# Fitting a nanobody to a DUF3846 domain surface

A site that mixes oily and charged side chains poses a chemical trade-off. Covering nonpolar surface is favorable, but any polar group buried along with it loses its water and needs a new partner. Here a nanobody (VHH) faced that problem on a DUF3846 domain-containing protein from Lentisphaerota.

Target sequence: MRGIKINPADRTITEVDVPNPNKSLQGLYDLIGCDLVQLVELDRGIILCCDEEGKLKPVTGAFTFFGNEELVIAGNAVILGGDASRFGKLHENIASFDMIVQWVAPEDVPEPKITLIPLAEERI

Starting nanobody: QVQLVESGGGLVQAGGSLRLSCAASGSTISSFILGWYRQAPGKERELVAAIDGDGSRTYYADSVKGRFTISRDNAKNTVYLQMNSLKPEDTAVYYCAALDLSTFYPYWGQGTQVTVSS

Predicted complex (target, then binder):
Amino acid sequence: MRGIKINPADRTITEVDVPNPNKSLQGLYDLIGCDLVQLVELDRGIILCCDEEGKLKPVTGAFTFFGNEELVIAGNAVILGGDASRFGKLHENIASFDMIVQWVAPEDVPEPKITLIPLAEERI
Amino acid sequence: QVQLVESGGGLVQAGGSLRLSCAASGSTISSFILGWYRQAPGKERELVAAIDGDGSRTYYADSVKGRFTISRDNAKNTVYLQMNSLKPEDTAVYYCAALDLSTFYPYWGQGTQVTVSS
Repeated sequence: MRGIKINPADRTITEVDVPNPNKSLQGLYDLIGCDLVQLVELDRGIILCCDEEGKLKPVTGAFTFFGNEELVIAGNAVILGGDASRFGKLHENIASFDMIVQWVAPEDVPEPKITLIPLAEERI
Repeated sequence: QVQLVESGGGLVQAGGSLRLSCAASGSTISSFILGWYRQAPGKERELVAAIDGDGSRTYYADSVKGRFTISRDNAKNTVYLQMNSLKPEDTAVYYCAALDLSTFYPYWGQGTQVTVSS
């Protein structure tokens, strides 16, 4: 299935083939280098797949999107078409993503926000 | 449909300056993300600079930061690239690009040659 891969450590954006992503997430795990994938809808029919724990690991590279700089992604990502329930072929030109992807140095990645929630069950 | 036409390319000595212009026709580009790409022979096309619709945010490749300035004039439907302190490695065909975020559709110019002699 045609998609694109964003590699912020190398600062590259490339076309990729994702093996049967509706049957198995293994292709996405391998391309991103993770075992837990987060899905983010960038626009209607455009799905960003990224490492849900990317900011909790050593950051070797990061990126954001021009016009949505609050969304900082640490590590590799893959963009596919479709929606969160079913992936599809990405039809959009790679140049559109070149224009909106902005590289973020690892030291400029915001720390994960940690909300302290009192435990409902105290073992005392 | 948007058509983009670049101008201002040419031959310049190292350390010199050039100003590229890109005029759009067929539709207003005031809400588009505008950019300049370049491609040297045997290399992949690279994004050099980009600017958002109101000009409040800009992007520059590390290789051109501090030397190049992107700007836009929405009244003239035009984007500019001011290139200062030019180096031989800046030699490339420079392409204007305009991205309509509502469709994710990129429009391209025909390119203008920039040649920097040592």

All structures were predicted, and every verdict on binding was computed from them rather than measured. Residues were numbered sequentially along each chain, not by an antibody scheme, and CDR1, CDR2 and CDR3 denote the binder's variable loops. Each mutant was compared with the current lead, the best design up to that point. The first lead was the starting nanobody, which could not be placed on the target with confidence.

## 1. p.Ser31Asn and p.Tyr105Arg

Replacing binder Ser31 in CDR1 with asparagine and Tyr105 in CDR3 with arginine left the ranking essentially unchanged. The added amide and positive charge brought no reliable binding mode, and neither was kept.

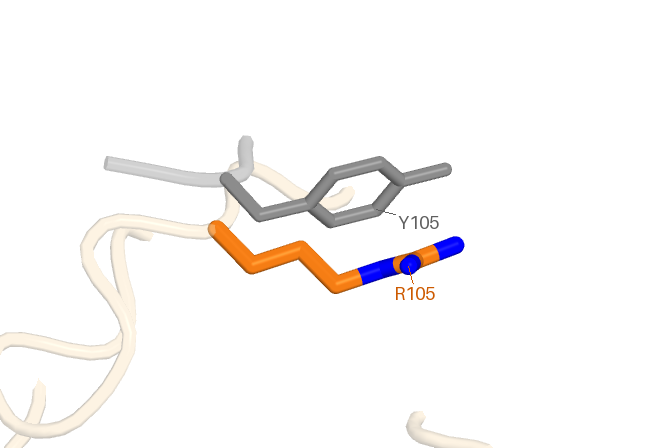
The p.Tyr105Arg replacement, with the old binder overlaid on the new pose, the old side chain gray and the new one orange; target residues, blue in close-ups, were too distant to draw. Dashes in these pictures mark polar contacts in a single prediction; only those that persist from model to model count as bonds in the text.

## 2. p.Phe104Val

The CDR3 mutant p.Phe104Val underperformed in silico. Valine offers much less nonpolar surface than phenylalanine, which may have mattered, but neither design had a dependable pose to support that explanation. Phe104 stayed in the binder.

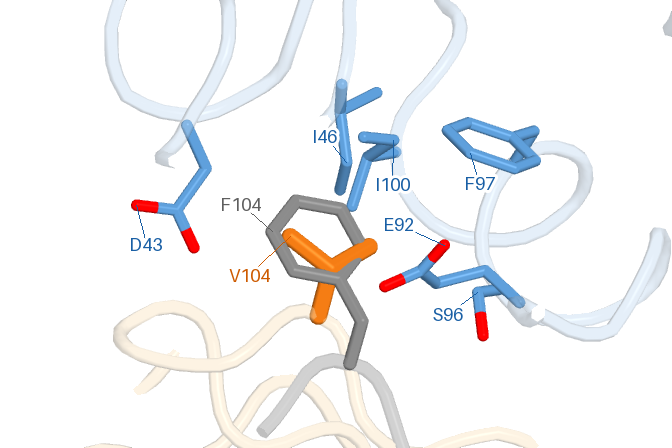
The p.Phe104Val replacement beside target Asp43, Ile46, Glu92, Ser96, Phe97 and Ile100.

## 3. p.Leu34Tyr

In CDR1, p.Leu34Tyr was predicted to be tolerated, without benefit. Exchanging an aliphatic side chain for a larger aromatic one left the binder's placement unresolved, so the starting design remained the current lead.

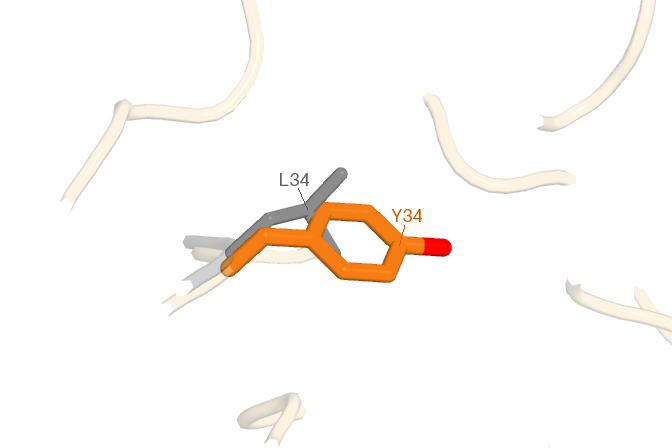
The p.Leu34Tyr replacement, with the old binder overlaid on the new pose and no target residue near enough to draw.

## 4. p.Ile33Glu

The mutant carrying p.Ile33Glu in CDR1 ranked worse and was dropped. A carboxylate costs more to bury than a hydrocarbon, although without a trustworthy pose before or after, this remained only a possible cause.

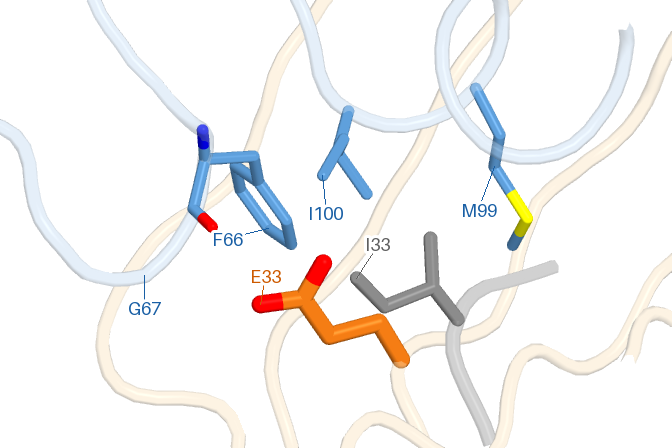
The p.Ile33Glu replacement with target Phe66, Gly67, Met99 and Ile100.

## 5. p.Asp52Phe and p.Ala97Leu

Together, p.Asp52Phe in CDR2 and p.Ala97Leu in CDR3 were predicted to be damaging. Both added hydrophobic bulk, yet the complex stayed too uncertain for contacts to explain the result. Neither went forward.

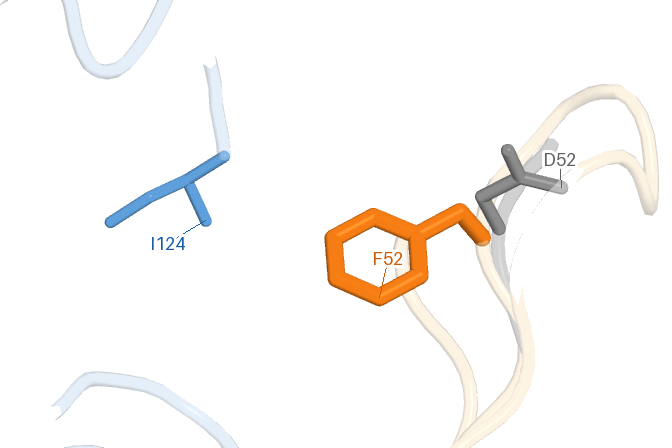
The p.Asp52Phe replacement near target Ile124, with the old binder overlaid on the new pose.

## 6. p.Ile33Val and p.Pro106Val

With p.Ile33Val in CDR1 and p.Pro106Val in CDR3, the mutant outperformed the starting design in silico. A well-defined complex now emerged. Binder Val33 lay against target Phe66 and Met99, while binder Val106 rested on the target's helical residues Ala95, Ser96 and Met99.

Valine is one carbon smaller than isoleucine and, unlike proline, has a backbone NH and no ring to restrain the chain. A closer fit or a more adaptable CDR3 could therefore have helped, but their contributions could not be separated. Both replacements entered the current lead.

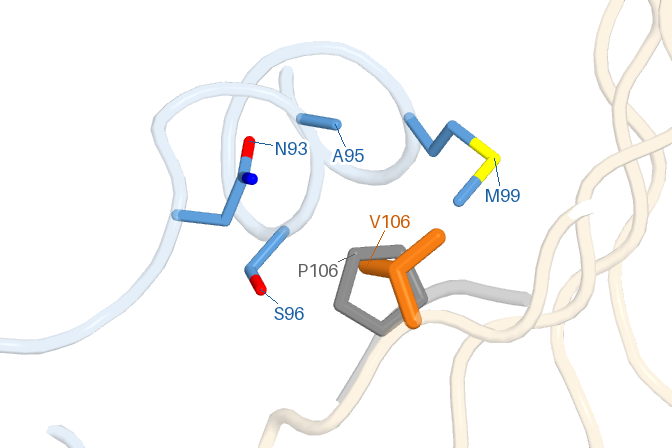
The p.Pro106Val replacement alongside target Asn93, Ala95, Ser96 and Met99.

## 7. p.Gly35Ser and p.Arg57Thr

Combining p.Gly35Ser in CDR1 with p.Arg57Thr in CDR2 gave a mutant that ranked far worse. In the current lead, binder Gly35 grazed target Met99, and binder Arg57 lay against target Phe66 and Gln102 while forming a salt bridge with Glu69. The mutant had no reliable pose. Threonine lacks arginine's reach and charge, and serine might have crowded the space left by glycine, so either could have been responsible. Both were discarded.

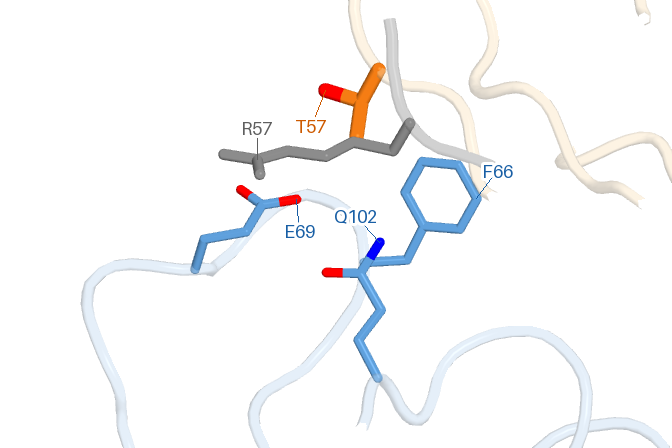
The p.Arg57Thr replacement with target Phe66, Glu69 and Gln102.

## 8. p.Arg57Lys and p.Ser102Tyr

The pair p.Arg57Lys in CDR2 and p.Ser102Tyr in CDR3 underperformed in silico. Lysine preserved the salt bridge to target Glu69 and the contact with Phe66, but no longer met Gln102. Binder Tyr102, like the serine before it, only brushed target Asp43.

Elsewhere, binder Tyr37 gained a hydrogen bond to the backbone of target Ala95, binder Lys65 escaped the like charge of target Arg11, and binder Val106 lost target Met99. These mixed changes did not clearly explain the decline, and the current lead stood.

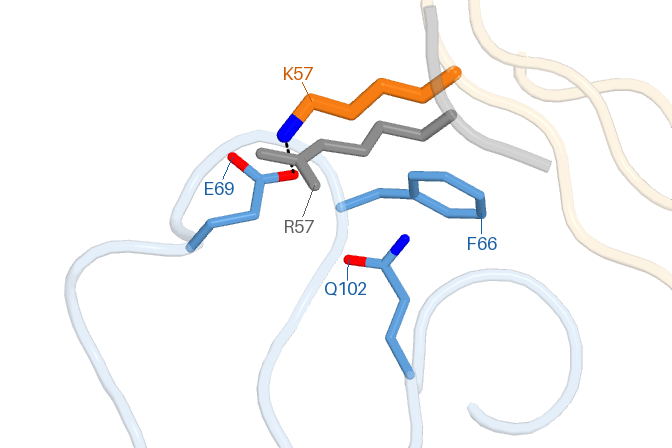
The p.Arg57Lys replacement with target Phe66, Glu69 and Gln102.

## 9. p.Leu101Tyr and p.Phe104Pro

The CDR3 replacements p.Leu101Tyr and p.Phe104Pro were together predicted to be severely damaging. Binder Leu101 had only skimmed target Ile100, whereas binder Phe104 had nestled among target Asp43, Ile46, Ser96, Phe97 and Ile100, its backbone hydrogen-bonded to Ser96. The mutant could not be placed confidently and was set aside. Proline both removed the aromatic ring and constrained the backbone, making it a plausible cause, though the tyrosine could also have contributed.

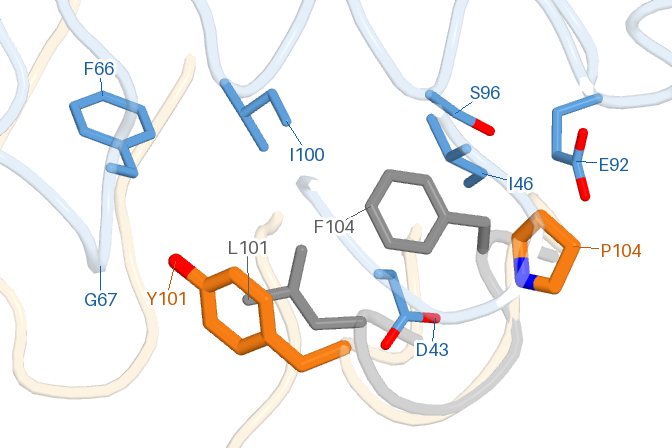
The p.Phe104Pro and p.Leu101Tyr replacements overlaid on the earlier design's pose, with target Asp43, Ile46, Phe66, Gly67, Glu92, Ser96 and Ile100.

## 10. p.Arg57Lys and p.Phe104Leu

A mutant joining p.Arg57Lys to p.Phe104Leu ranked worse and was not retained. Positive charge and hydrophobicity were conserved, yet the pose that had set binder Arg57 by target Glu69 and binder Phe104 by target Phe97 became uncertain. Side-chain shape may thus have mattered beyond chemical class, although neither replacement was tested alone.

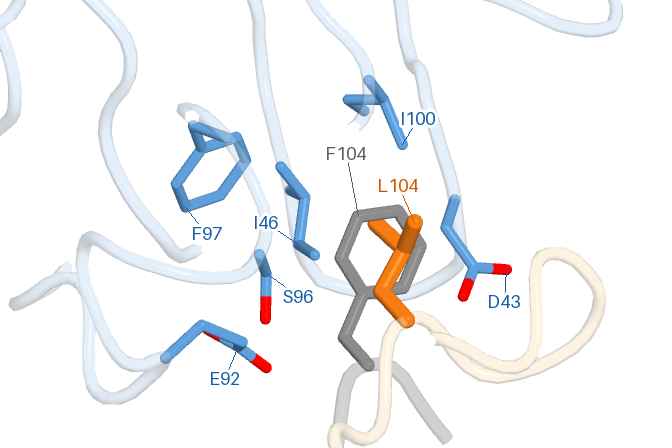
The p.Phe104Leu replacement among target Asp43, Ile46, Glu92, Ser96, Phe97 and Ile100.

## 11. p.Tyr59Phe and p.Leu101Val

With p.Tyr59Phe in CDR2 and p.Leu101Val in CDR3, the binder underperformed in silico. The original residues had made only glancing contact with target Trp103 and Ile100, respectively. Such light contacts did not explain why removing a hydroxyl and shortening a side chain left no dependable pose. The current lead was unchanged.

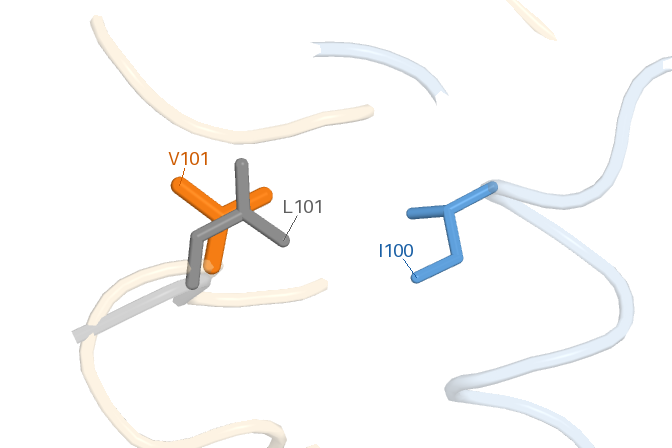
The p.Leu101Val replacement near target Ile100.

## 12. p.Asp52Asn and p.Tyr105Asp

Introducing p.Asp52Asn in CDR2 with p.Tyr105Asp in CDR3 was predicted to be damaging. Binder Asp52 had leaned on target Phe66, while binder Tyr105 had no consistent partner on the target. The mutant's placement was uncertain, and it was dropped. Moving a negative charge between loops might have altered their conformations, but the contacts gave no clear answer.

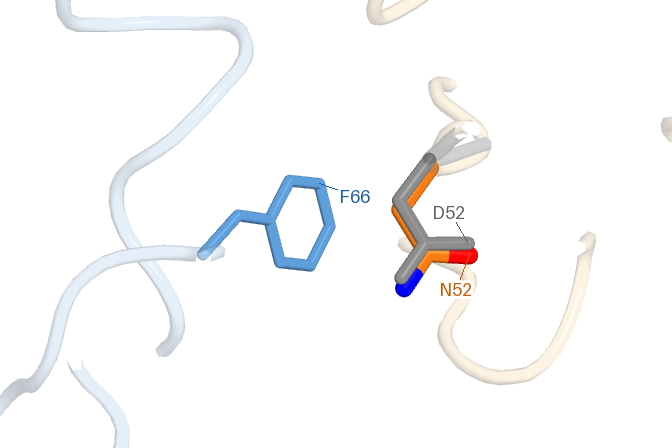
The p.Asp52Asn replacement beside target Phe66.

## 13. p.Leu101Asn

On its own, p.Leu101Asn ranked worse. The binder's leucine had scarcely reached target Ile100, yet a polar amide of similar size left the complex poorly defined. Leucine, which was retained, may have supported the shape of CDR3, a role that target contacts alone would not reveal.

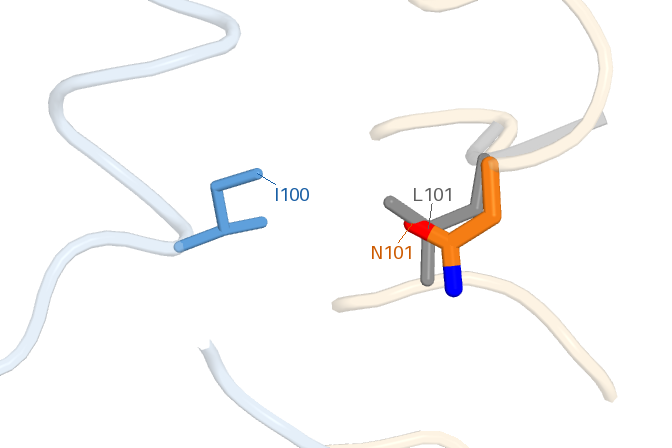
The p.Leu101Asn replacement near target Ile100.

## 14. p.Ala50Trp

The CDR2 mutant p.Ala50Trp underperformed the current lead in silico. Tryptophan pressed against target Met99, which alanine had only grazed. However, binder Val33 lost target Phe66, and the binder's framework residues Tyr37 and Leu47 lost target Met99. In this setting, the bulky indole apparently made its contact at its neighbors' expense, and the mutant was not adopted.

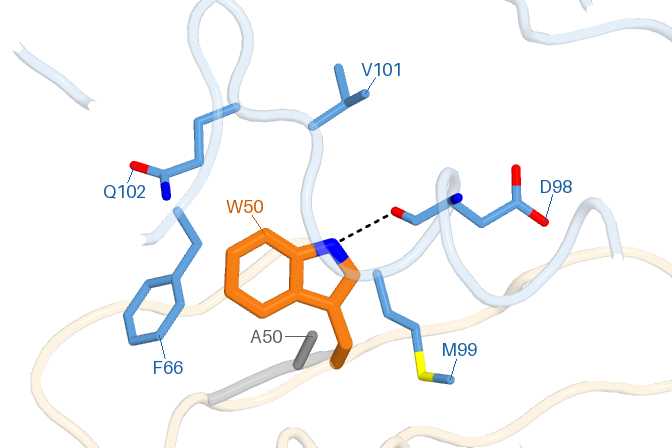
The p.Ala50Trp replacement with target Phe66, Asp98, Met99, Val101 and Gln102.

## 15. p.Tyr59Arg

The single CDR2 replacement p.Tyr59Arg was predicted to be advantageous. Where tyrosine had merely brushed target Trp103, arginine formed a salt bridge with target Asp98, hydrogen-bonded to the backbones of Asp98 and Val101, and lay against Val101 and Trp103.

Arginine carries a charged hydrogen-bond donor on a long chain, which seemed well suited to a patch offering a carboxylate, backbone carbonyls and an aromatic ring. Binder Val106 lost its contact with target Met99, but the gains apparently outweighed this. Arg59 joined the two valines in the current lead.

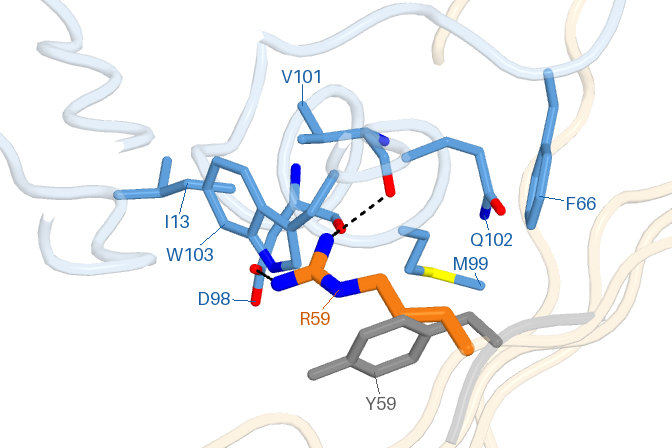
The p.Tyr59Arg replacement with target residues including Asp98, Val101, Gln102 and Trp103.

## 16. p.Ala50Trp and p.Arg57Tyr

The CDR2 mutant bearing p.Ala50Trp and p.Arg57Tyr ranked far better. Binder Ala50 had contacted only target Met99, whereas the tryptophan spread across target Phe66, Met99, Ile100 and Gln102 and hydrogen-bonded to the backbone of Asp98. At binder position 57, tyrosine exchanged the salt bridge to target Glu69 for a hydrogen bond, kept the contact with Phe66 and reached Gly67. The backbone of binder Thr58 also gained a hydrogen bond to target Gln102, while binder Leu47 lost target Met99.

Tryptophan had been unfavorable in mutant 14, so its effect probably depended on its neighbors. Arg59, Tyr57 or both may have let the binder seat the indole differently, though no mutant isolated the tyrosine's share. Both replacements were carried into the current lead.

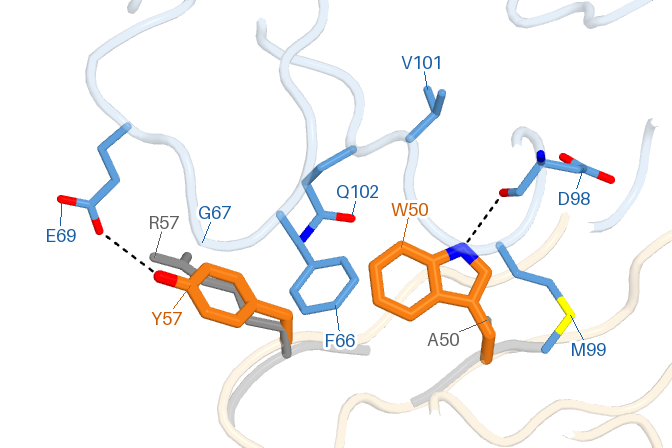
The p.Ala50Trp and p.Arg57Tyr replacements with target Phe66, Gly67, Glu69, Asp98, Met99, Val101 and Gln102.

## 17. p.Gly53Pro and p.Leu99Met

Pairing p.Gly53Pro in CDR2 with p.Leu99Met in CDR3 was predicted to be strongly damaging. Proline touched target Phe66, where glycine had lacked a steady partner, and the new methionine kept leucine's contacts with target Ser96 and Met99. However, binder Tyr57 lost target Gly67, and binder Thr58 lost its hydrogen bond to target Gln102. These losses suggested that proline had distorted CDR2, without excluding a cost from methionine. Neither was kept.

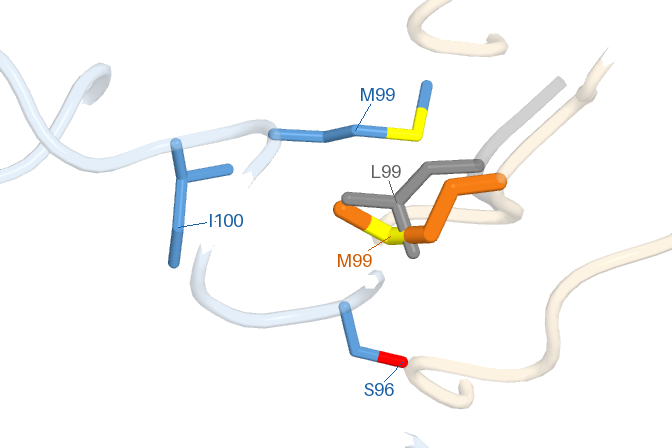
The binder's p.Leu99Met replacement beside target Ser96, Met99 and Ile100.

## 18. p.Leu99Met and p.Tyr105Glu

The CDR3 mutant with p.Leu99Met and p.Tyr105Glu underperformed by a wide margin in silico and was discarded. Methionine again met target Ser96 and Met99, and binder position 105 had no stable target contact before or after, so the contacts did not explain the drop. Its recurrence in mutants 17 and 18 cast suspicion on the flexible methionine, but added negative charge against an acidic target was another possibility.

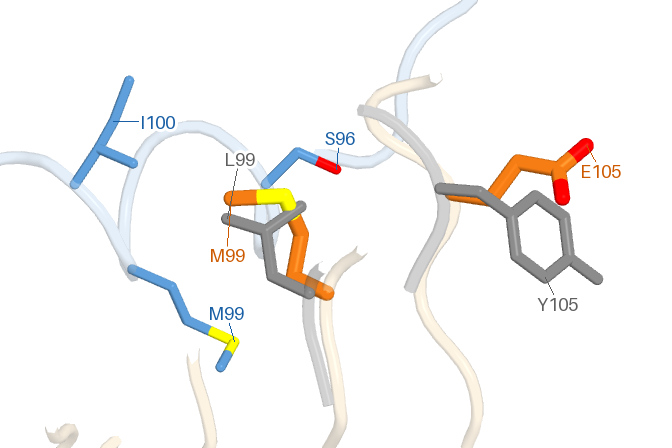
The binder's p.Leu99Met and p.Tyr105Glu replacements with target Ser96, Met99 and Ile100.

## The resulting design and the site's preferences

Mutant 16 was the best design overall. Carrying p.Ile33Val, p.Ala50Trp, p.Arg57Tyr, p.Tyr59Arg and p.Pro106Val, it ranked far better than the start and had a confidently predicted interface.

Final nanobody: QVQLVESGGGLVQAGGSLRLSCAASGSTISSFVLGWYRQAPGKERELVAWIDGDGSYTRYADSVKGRFTISRDNAKNTVYLQMNSLKPEDTAVYYCAALDLSTFYVYWGQGTQVTVSS

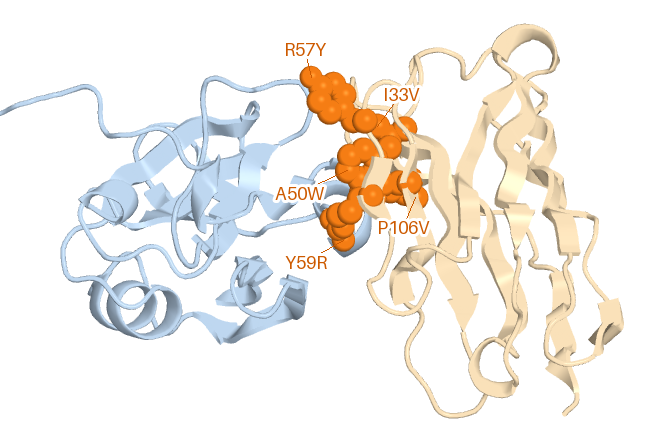
The whole final complex, with the target pale blue, the binder pale orange and side chains that differ from the start as orange spheres.

The predictions favored nonpolar cover over target Phe66 and the helical surface from Ala95 to Ile100. The binder supplied compact aliphatic side chains at Val33, Ala97, Leu99 and Val106, a broad ring at Trp50, and Phe104 reaching toward target Ile46 and Phe97. Its framework residues Tyr37, Leu47 and Trp108 extended the interface.

Around that core, the models favored partners for polar groups: a long, positive donor at binder position 59 for target Asp98 and nearby backbone, and a hydrogen-bonding aromatic at 57, accompanied by Trp50, for target Glu69. Binder Tyr37, the Thr58 backbone and Asp62 paired with target Asp98, Gln102 and Arg11, respectively.

The predictions disfavored glutamate at binder position 33, asparagine at 101 and loss of the ring at 104. Proline at 53, methionine at 99 and acidic residues at 105 were also suspect, though tested only in pairs. Above all, added bulk was favored where it complemented neighboring side chains, as Trp50 appeared to do alongside Tyr57 and Arg59.